Side-chain swaps in a minibinder designed against PrtN

The target was the pyocin activator protein PrtN from Xanthomonadales, used as this sequence: MDQTRESALKARYGELLSLADLAGVLRYPSVQAIQKARLRGALGLPMFQIPGRRGWLATARAVATYLEDLDTKSNRAMATDEFR

The starting design was a helical minibinder of 84 residues: MRLSRLARRLMAAARVSDEEVAEYRGFTEEQLEHMLRDTEAGFEEIARSDPERLRRLSPNQVRAYASLAVAFRRMLERRRRRRR

The predicted pose of the binder on its target:
């Protein structure tokens, strides 16, 4: 049985991932870079703040869904590029 | 507080299991209130913004906002019923 991406993220980061965690996961060069993407609406990931934690957070489930969606888009883009 | 008609329709169509809602039982009422507020605000901005911005998100990304908001709302409602 394949381990789900959600379960792997929960094991490493817990239920919630910070922007710093996401910078690593999504390979942004810095927290500032991913924060700019979030503010510009380019990130497209539901995020929230909670009392007692600094910064923006995303659930492991939402991040796993986001990563699966990126993989699908990447595969389709490669197939399209082959046409030219 | 009040979401647009589109956002309400997408949230009503979201299929969120009791098990998924239960994943968030470890958060306090105050935490869930913040999580719900920020998720709804982000979703409302997407739902109210330029149709071109909405088209930049995949259907899975849009559903992630809707389903997450529904999960937080349902857990918060469960918490409030149990208090009295």
């Amino acid at each position: 049985m394949d381990q789900t991406r959600e379960s792997a993220l929960k094991a490493r980061y817990g239920e919630l991932l910070s922007l710093a965690d996401l910078a690593g996961v999504l390979r942004y060069p810095s927290v500032q870079a991913i924060q700019k993407a979030r503010l510009r609406g380019a990130l497209g990931l539901p995020m929230f703040q909670i009392p007692g934690r600094r910064g923006w957070l995303a659930t492991a489930r939402a991040v796993a869904t986001y990563l699966e969606d990126l993989d699908t888009k990447s595969n389709r883009a490669m197939a399209t590029d082959e046409f030219r | 507080m009040r979401l647009s008609r589109l956002a309400r329709r997408l949230m009503a169509a979201a299929r969120v299991s009791d098990e998924e809602v239960a994943e968030y039982r470890g958060f306090t009422e105050e935490q869930l209130e913040h999580m719900l507020r920020d998720t709804e605000a982000g979703f409302e901005e997407i739902a109210r913004s330029d149709p071109e911005r909405l088209r930049r998100l995949s259907p899975n990304q849009v559903r992630a906002y809707a389903s997450l908001a529904v999960a937080f709302r349902r857990m918060l409602e469960r918490r409030r019923r149990r208090r009295r």

The site centered on the target's loop from Gly41 to Pro51, together with Trp56, Thr59 and the helix bearing Arg61 and Asp69. Binder helix 3 lay against target Phe48, Ile50, Pro51 and Trp56, while helix 5 covered target Gly44 to Pro46, Phe48 and Thr59. Glutamates on binder helix 2 formed salt bridges with target Arg61 and Lys10.

All structures and outcomes here come from computed predictions of the interface, not from measurements of binding. Each variant was made from, and compared with, the best design so far, called the template. Target residues are marked as such, and all others belong to the binder.

Swapping Glu45 to Arg together with Tyr65 to Phe was predicted to strengthen binding. Glu45, on helix 3, had made no lasting contact, whereas the arginine lay against target Leu39 and Gly41. On helix 5, Phe65 covered target Gly44, Leu45 and Pro46 as the tyrosine had, but gave up a hydrogen bond to the backbone of target Leu45. Helix 3 also engaged more widely: Gln31 reached target Pro51, Ile46 met target Gly41, and Ser49 hydrogen-bonded to the backbone of target Arg40. Meanwhile Phe27 left target Leu16, and Leu68 left target Thr59. The broader contact along helix 3 may have outweighed the losses, though neither swap can be credited alone. Both were carried forward in the new template.

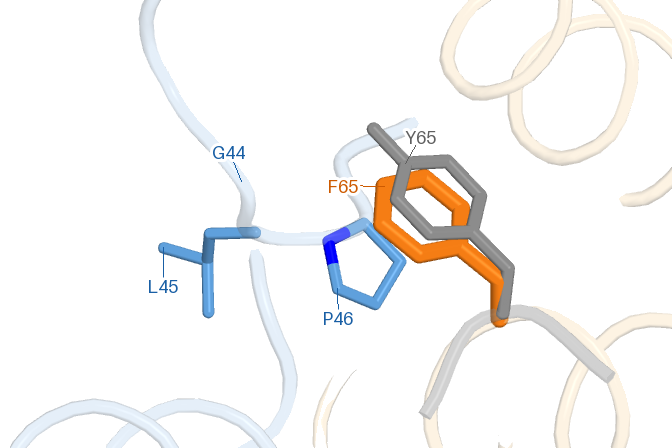
Tyr65 to Phe beside target Gly44, Leu45 and Pro46, with the old side chain in gray, the new one in orange and target residues in blue. Dashes in these pictures mark polar contacts in a single prediction; only those that persist from model to model count as bonds in the text.

With Leu68 changed to Phe on helix 5, the design scored far below the template. The leucine had rested on target Pro46, and the ring reached target Phe48 and Thr59 as well. However, the binder shifted, bringing Phe43 and Ile46 onto the target's Gly44 to Pro46 stretch, breaking the salt bridge from Glu23 to target Arg61 and separating Arg53 from target Ala42. The larger side chain probably gained its contacts at the expense of the overall fit.

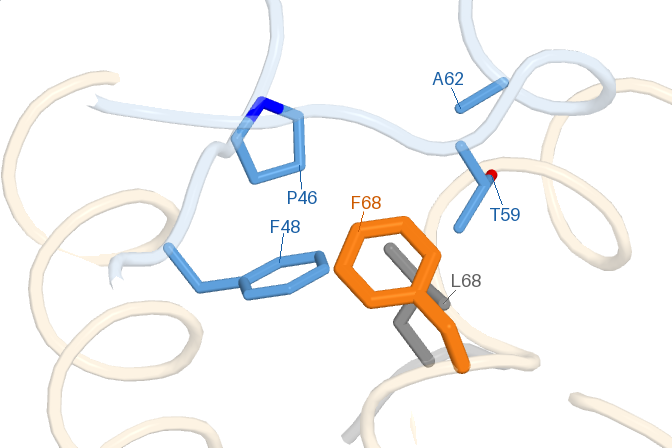
Leu68 to Phe, with target Pro46, Phe48, Thr59 and Ala62.

A variant combining Leu68 to Arg and Phe72 to Met underperformed severely in silico. The original helix 5 residues had covered target Pro46 and Phe48, respectively, and without them the binder could not be placed reliably. A charge on this nonpolar patch, or the loss of contact between two aromatic rings, could have been responsible, but the effects were not separated.

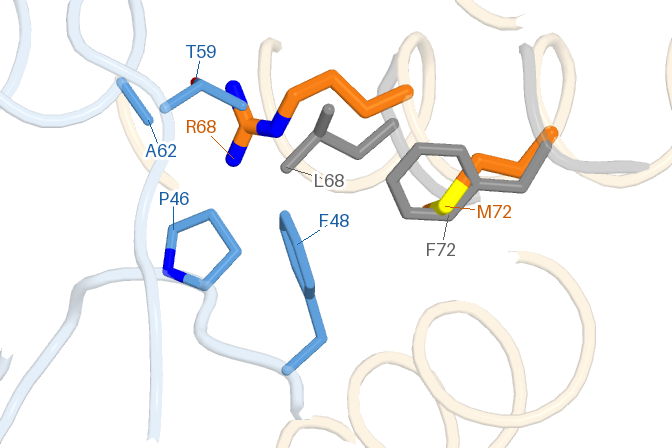
Leu68 to Arg and Phe72 to Met, laid onto the template's pose, with target Pro46, Phe48, Thr59 and Ala62.

The swap of Asp38 to Glu, on helix 3, was expected to reduce affinity sharply. The aspartate had sat against target Phe48 and Trp56 while hydrogen-bonding to the backbone of target Gln49. Glutamate kept both aromatic neighbors but lost that bond, and Gln31 slipped off target Pro51. Since the charge was unchanged, the extra methylene probably carried the carboxylate out of bonding position.

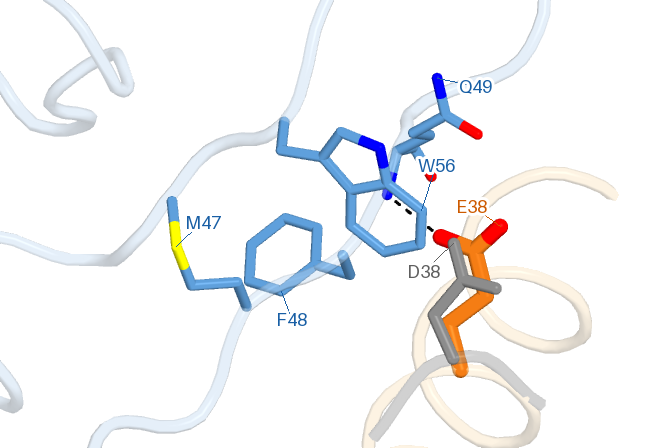
Asp38 to Glu, with target Met47, Phe48, Gln49 and Trp56.

Changing Gln31 to Ala left predicted binding about the same, and the swap was not kept. The glutamine, on helix 3, had leaned on target Ile50 and Pro51, which alanine hardly reached. Elsewhere, Arg53 gained a hydrogen bond to the backbone of target Arg40 and a contact with target Gly41. Either the glutamine contributed little or these gains made up for it.

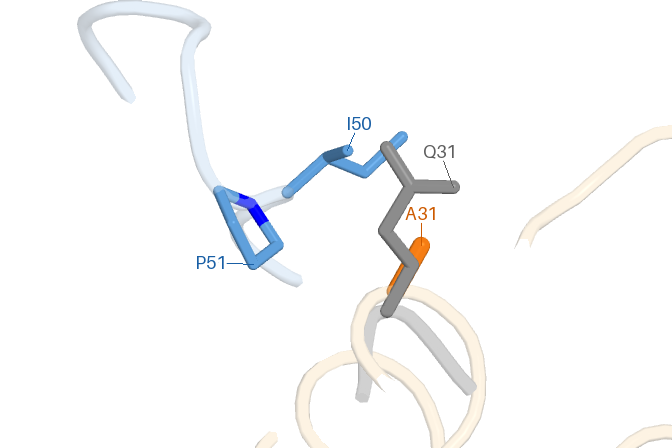
Gln31 to Ala, with target Ile50 and Pro51.

The Gln61 to Asn variant scored about level with the template, which stayed in place. From helix 5, the glutamine had only grazed target Gly44, Tyr66, Asp69 and Lys73, whereas the shorter amide formed a hydrogen bond to target Asp69. Such a bond can bring little net benefit when it replaces bonds to water, which may have applied here.

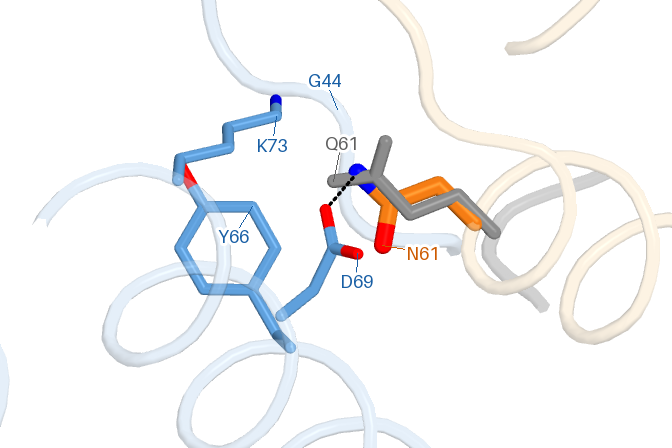
Gln61 to Asn, with target Gly44, Tyr66, Asp69 and Lys73.

Swapping Ile46 to Thr on helix 3 was expected neither to help nor to hurt appreciably. Isoleucine had rested against target Gly41, while the smaller, more polar threonine only brushed target Gly41 and Gly44. Neighboring Arg45 added a contact with target Arg40, perhaps offsetting a small loss. The template kept its isoleucine.

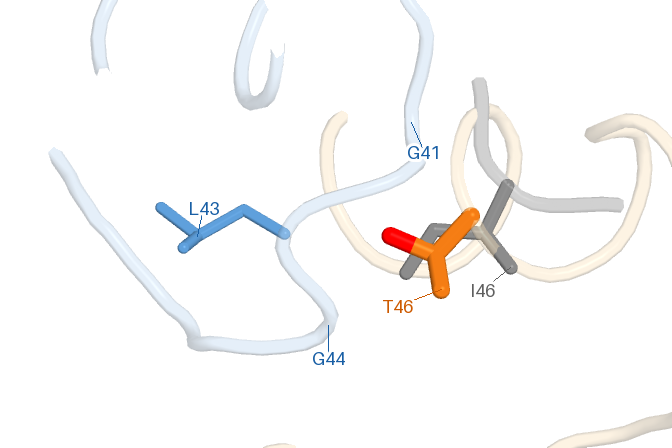
Ile46 to Thr, with target Gly41, Leu43 and Gly44.

On helix 2, Glu23 to Gln made little difference to computed binding and was not adopted. The neutral amide gave up the salt bridge to target Arg61 and scarcely met that residue, while Arg53 picked up contacts with target Gly41 and the backbone of target Arg40. The bridge seemed dispensable, possibly because Glu20 also paired with target Arg61. Its loss alone was therefore unlikely to explain the Leu68 to Phe result.

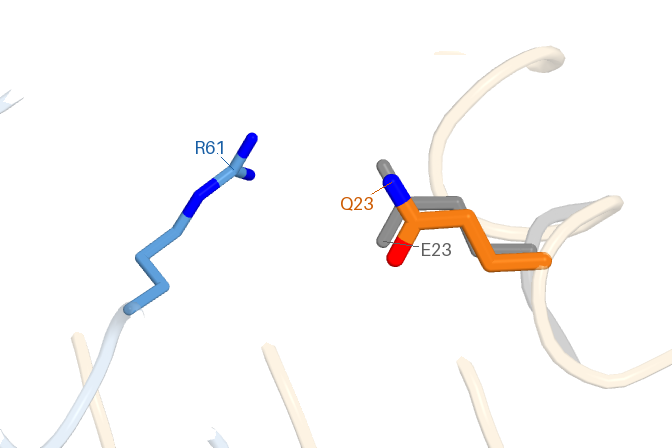
Glu23 to Gln, with target Arg61.

The change of Asp38 to Tyr was predicted to weaken binding greatly. Tyrosine lay against target Phe48, Gln49 and Trp56 and hydrogen-bonded to target Gln49, but the bond to that residue's backbone was gone. Along helix 3, Gln31, Arg45 and Ile46 lost their contacts with target Pro51, Leu39 and Gly41, respectively. Phe27 regained target Leu16, and Glu23 paired with target Lys10 while nearing the like charge of target Glu15. Together with the glutamate result, this suggested that position 38 needed a short side chain able to bond to the target backbone.

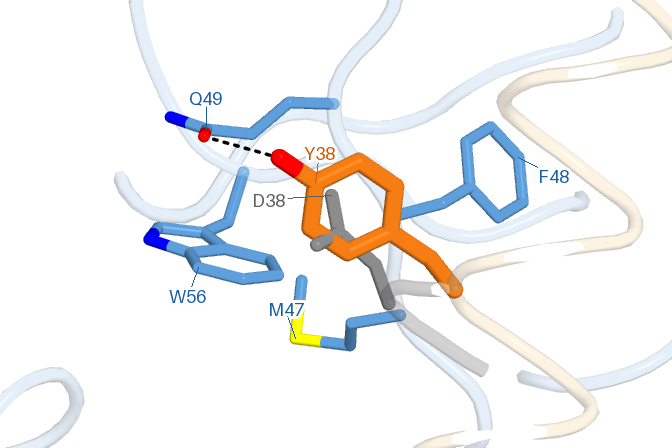
Asp38 to Tyr, with target Met47, Phe48, Gln49 and Trp56.

When Arg53 was swapped to Val on helix 4, the variant scored below the template. Arginine had reached target Ala42, whereas valine made only glancing contact with target Arg40 and Gly41. Ser49 lost its bond to the backbone of target Arg40 and Gln31 left target Pro51, although Phe27 met target Leu16. The branched valine was probably too short to hold this end of the target loop.

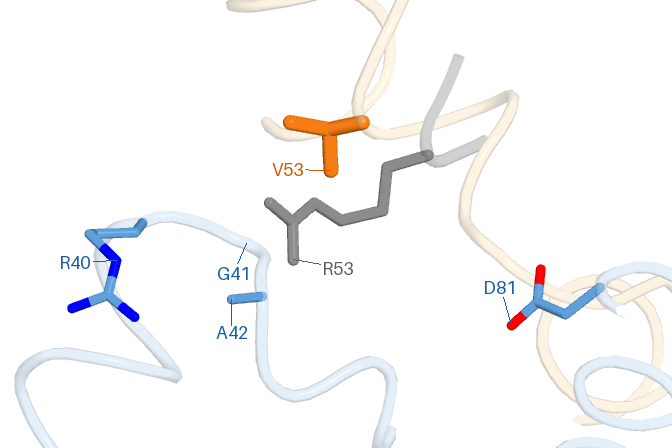
Arg53 to Val, with target Arg40, Gly41, Ala42 and Asp81.

Together, Glu20 to Met and Arg45 to Lys were expected to hurt considerably. In the template, Glu20 on helix 2 formed a salt bridge with target Arg61, and Arg45 lay along target Leu39 and Gly41. The variant gave no dependable model of the complex. Methionine cannot form a salt bridge, and lysine keeps arginine's charge without its flat guanidinium group, so either swap could have contributed.

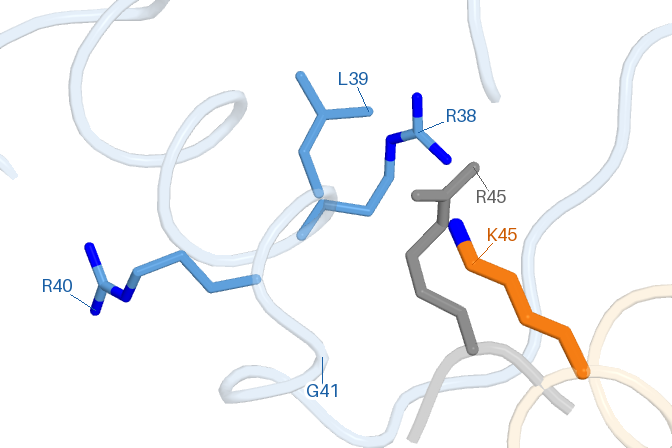
Arg45 to Lys, with target Arg38, Leu39, Arg40 and Gly41.

The variant carrying Ser58 to Tyr underperformed the template in silico. From the loop before helix 5, serine had hydrogen-bonded to target Asp69, but tyrosine merely skimmed target Asp69 and Lys73. Gln61 gained a contact with target Tyr66, while Ala64 left target Pro46 and Ser49 lost its bond to the backbone of target Arg40. Tyrosine's hydroxyl sits much farther from the main chain and apparently could not stand in for serine's.

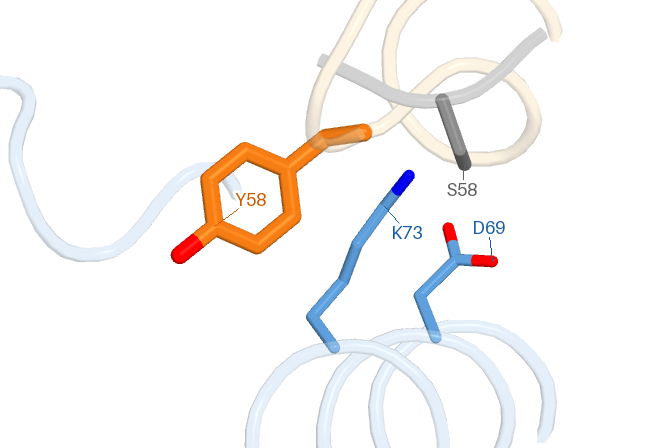
Ser58 to Tyr, with target Asp69 and Lys73.

For Phe72 to Trp, the prediction was a large reduction in affinity. Phenylalanine had met the ring of target Phe48, and with tryptophan no trustworthy bound arrangement emerged. There were thus no new contacts to interpret, but the larger indole may not have fitted. Being aromatic was evidently not enough at this helix 5 position.

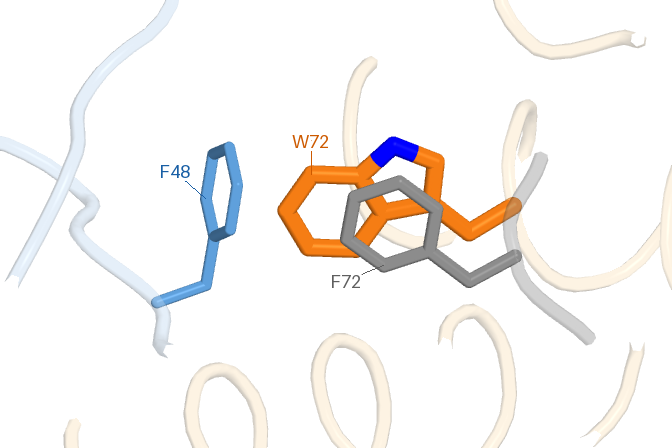
Phe72 to Trp, with target Phe48.

Pairing Glu30 to Ala with Gln31 to Phe gave a variant that scored far below the template. Both original residues had touched target Pro51, and Gln31 also met target Ile50, but the variant's position on the target was uncertain. Because alanine had been tolerated at position 31, losing the glutamine seemed an insufficient explanation. The bulky ring, the removal of Glu30 or their combination remained possible causes.

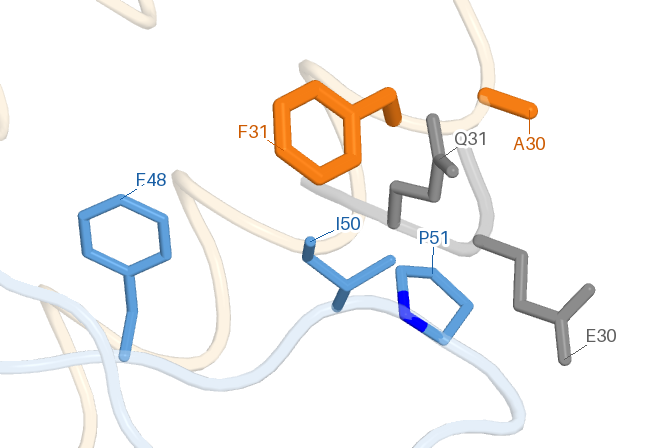
Glu30 to Ala and Gln31 to Phe, with target Phe48, Ile50 and Pro51.

The swaps Glu30 to Trp and His34 to Ile were jointly predicted to weaken binding severely. One turn apart on helix 3, the glutamate and histidine had both rested on target Pro51. Their replacements yielded no convincing complex. Greater hydrophobicity apparently could not substitute for the original fit around the proline, although the responsible swap was not isolated.

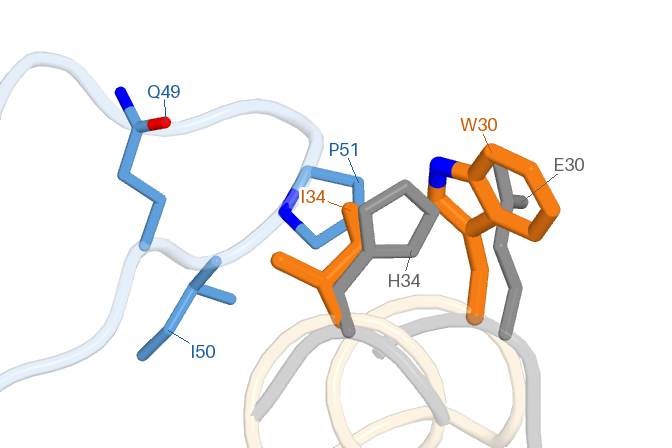
Glu30 to Trp and His34 to Ile, laid onto the template's pose, with target Gln49, Ile50 and Pro51.

Changing Glu40 to Leu, on helix 3, was expected to enhance affinity, and the swap was kept. Neither side chain made sustained contact with the target. Arg53 gained a hydrogen bond to the backbone of target Arg40 and a contact with target Gly41, but the same gains had accompanied Gln31 to Ala and Glu23 to Gln without net benefit. The contacts therefore did not clearly explain the result. Leucine favors helices and may have steadied the binder itself.

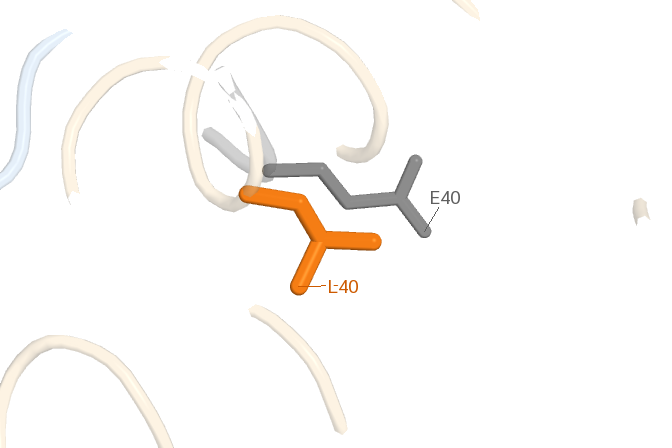
Glu40 to Leu, with no target residue near enough to be drawn.

The best design overall carried Glu40 to Leu, Glu45 to Arg and Tyr65 to Phe. It scored far above the starting design, and its interface was predicted with confidence. Its sequence was: MRLSRLARRLMAAARVSDEEVAEYRGFTEEQLEHMLRDTLAGFERIARSDPERLRRLSPNQVRAFASLAVAFRRMLERRRRRRR

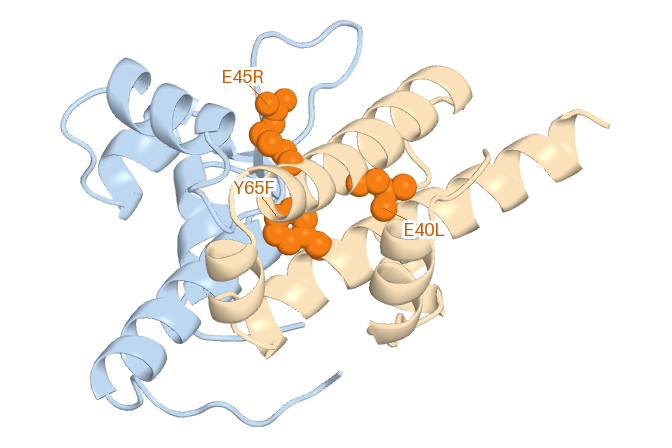
The whole final complex, with the target in pale blue, the binder in pale orange and side chains that differ from the start as orange spheres.

Overall, the predictions favored a binder that followed the target loop closely with helices 3 and 5. At the center, they preferred a short aspartate at position 38, bonded to the backbone of target Gln49, with leucine at 68 against target Pro46 and Thr59 and phenylalanine at 72 against target Phe48. Toward the edges, they favored a long arginine at 53 near target Arg40 to Ala42 and a small hydrogen-bonding serine at 58 beside target Asp69. Leucine was preferred to glutamate at 40, outside the contact surface. Support for other positions came only from paired swaps: Arg45 and Phe65 along the target's Leu39 to Pro46 stretch, Glu30 and His34 around target Pro51, and acidic Glu20 opposite target Arg61.

Positions 23, 31, 46 and 61 each tolerated a similar or smaller side chain. The predictions argued against shortening Arg53 to valine and against added bulk at 38, 58, 68 or 72, even where the larger residue touched more of the target.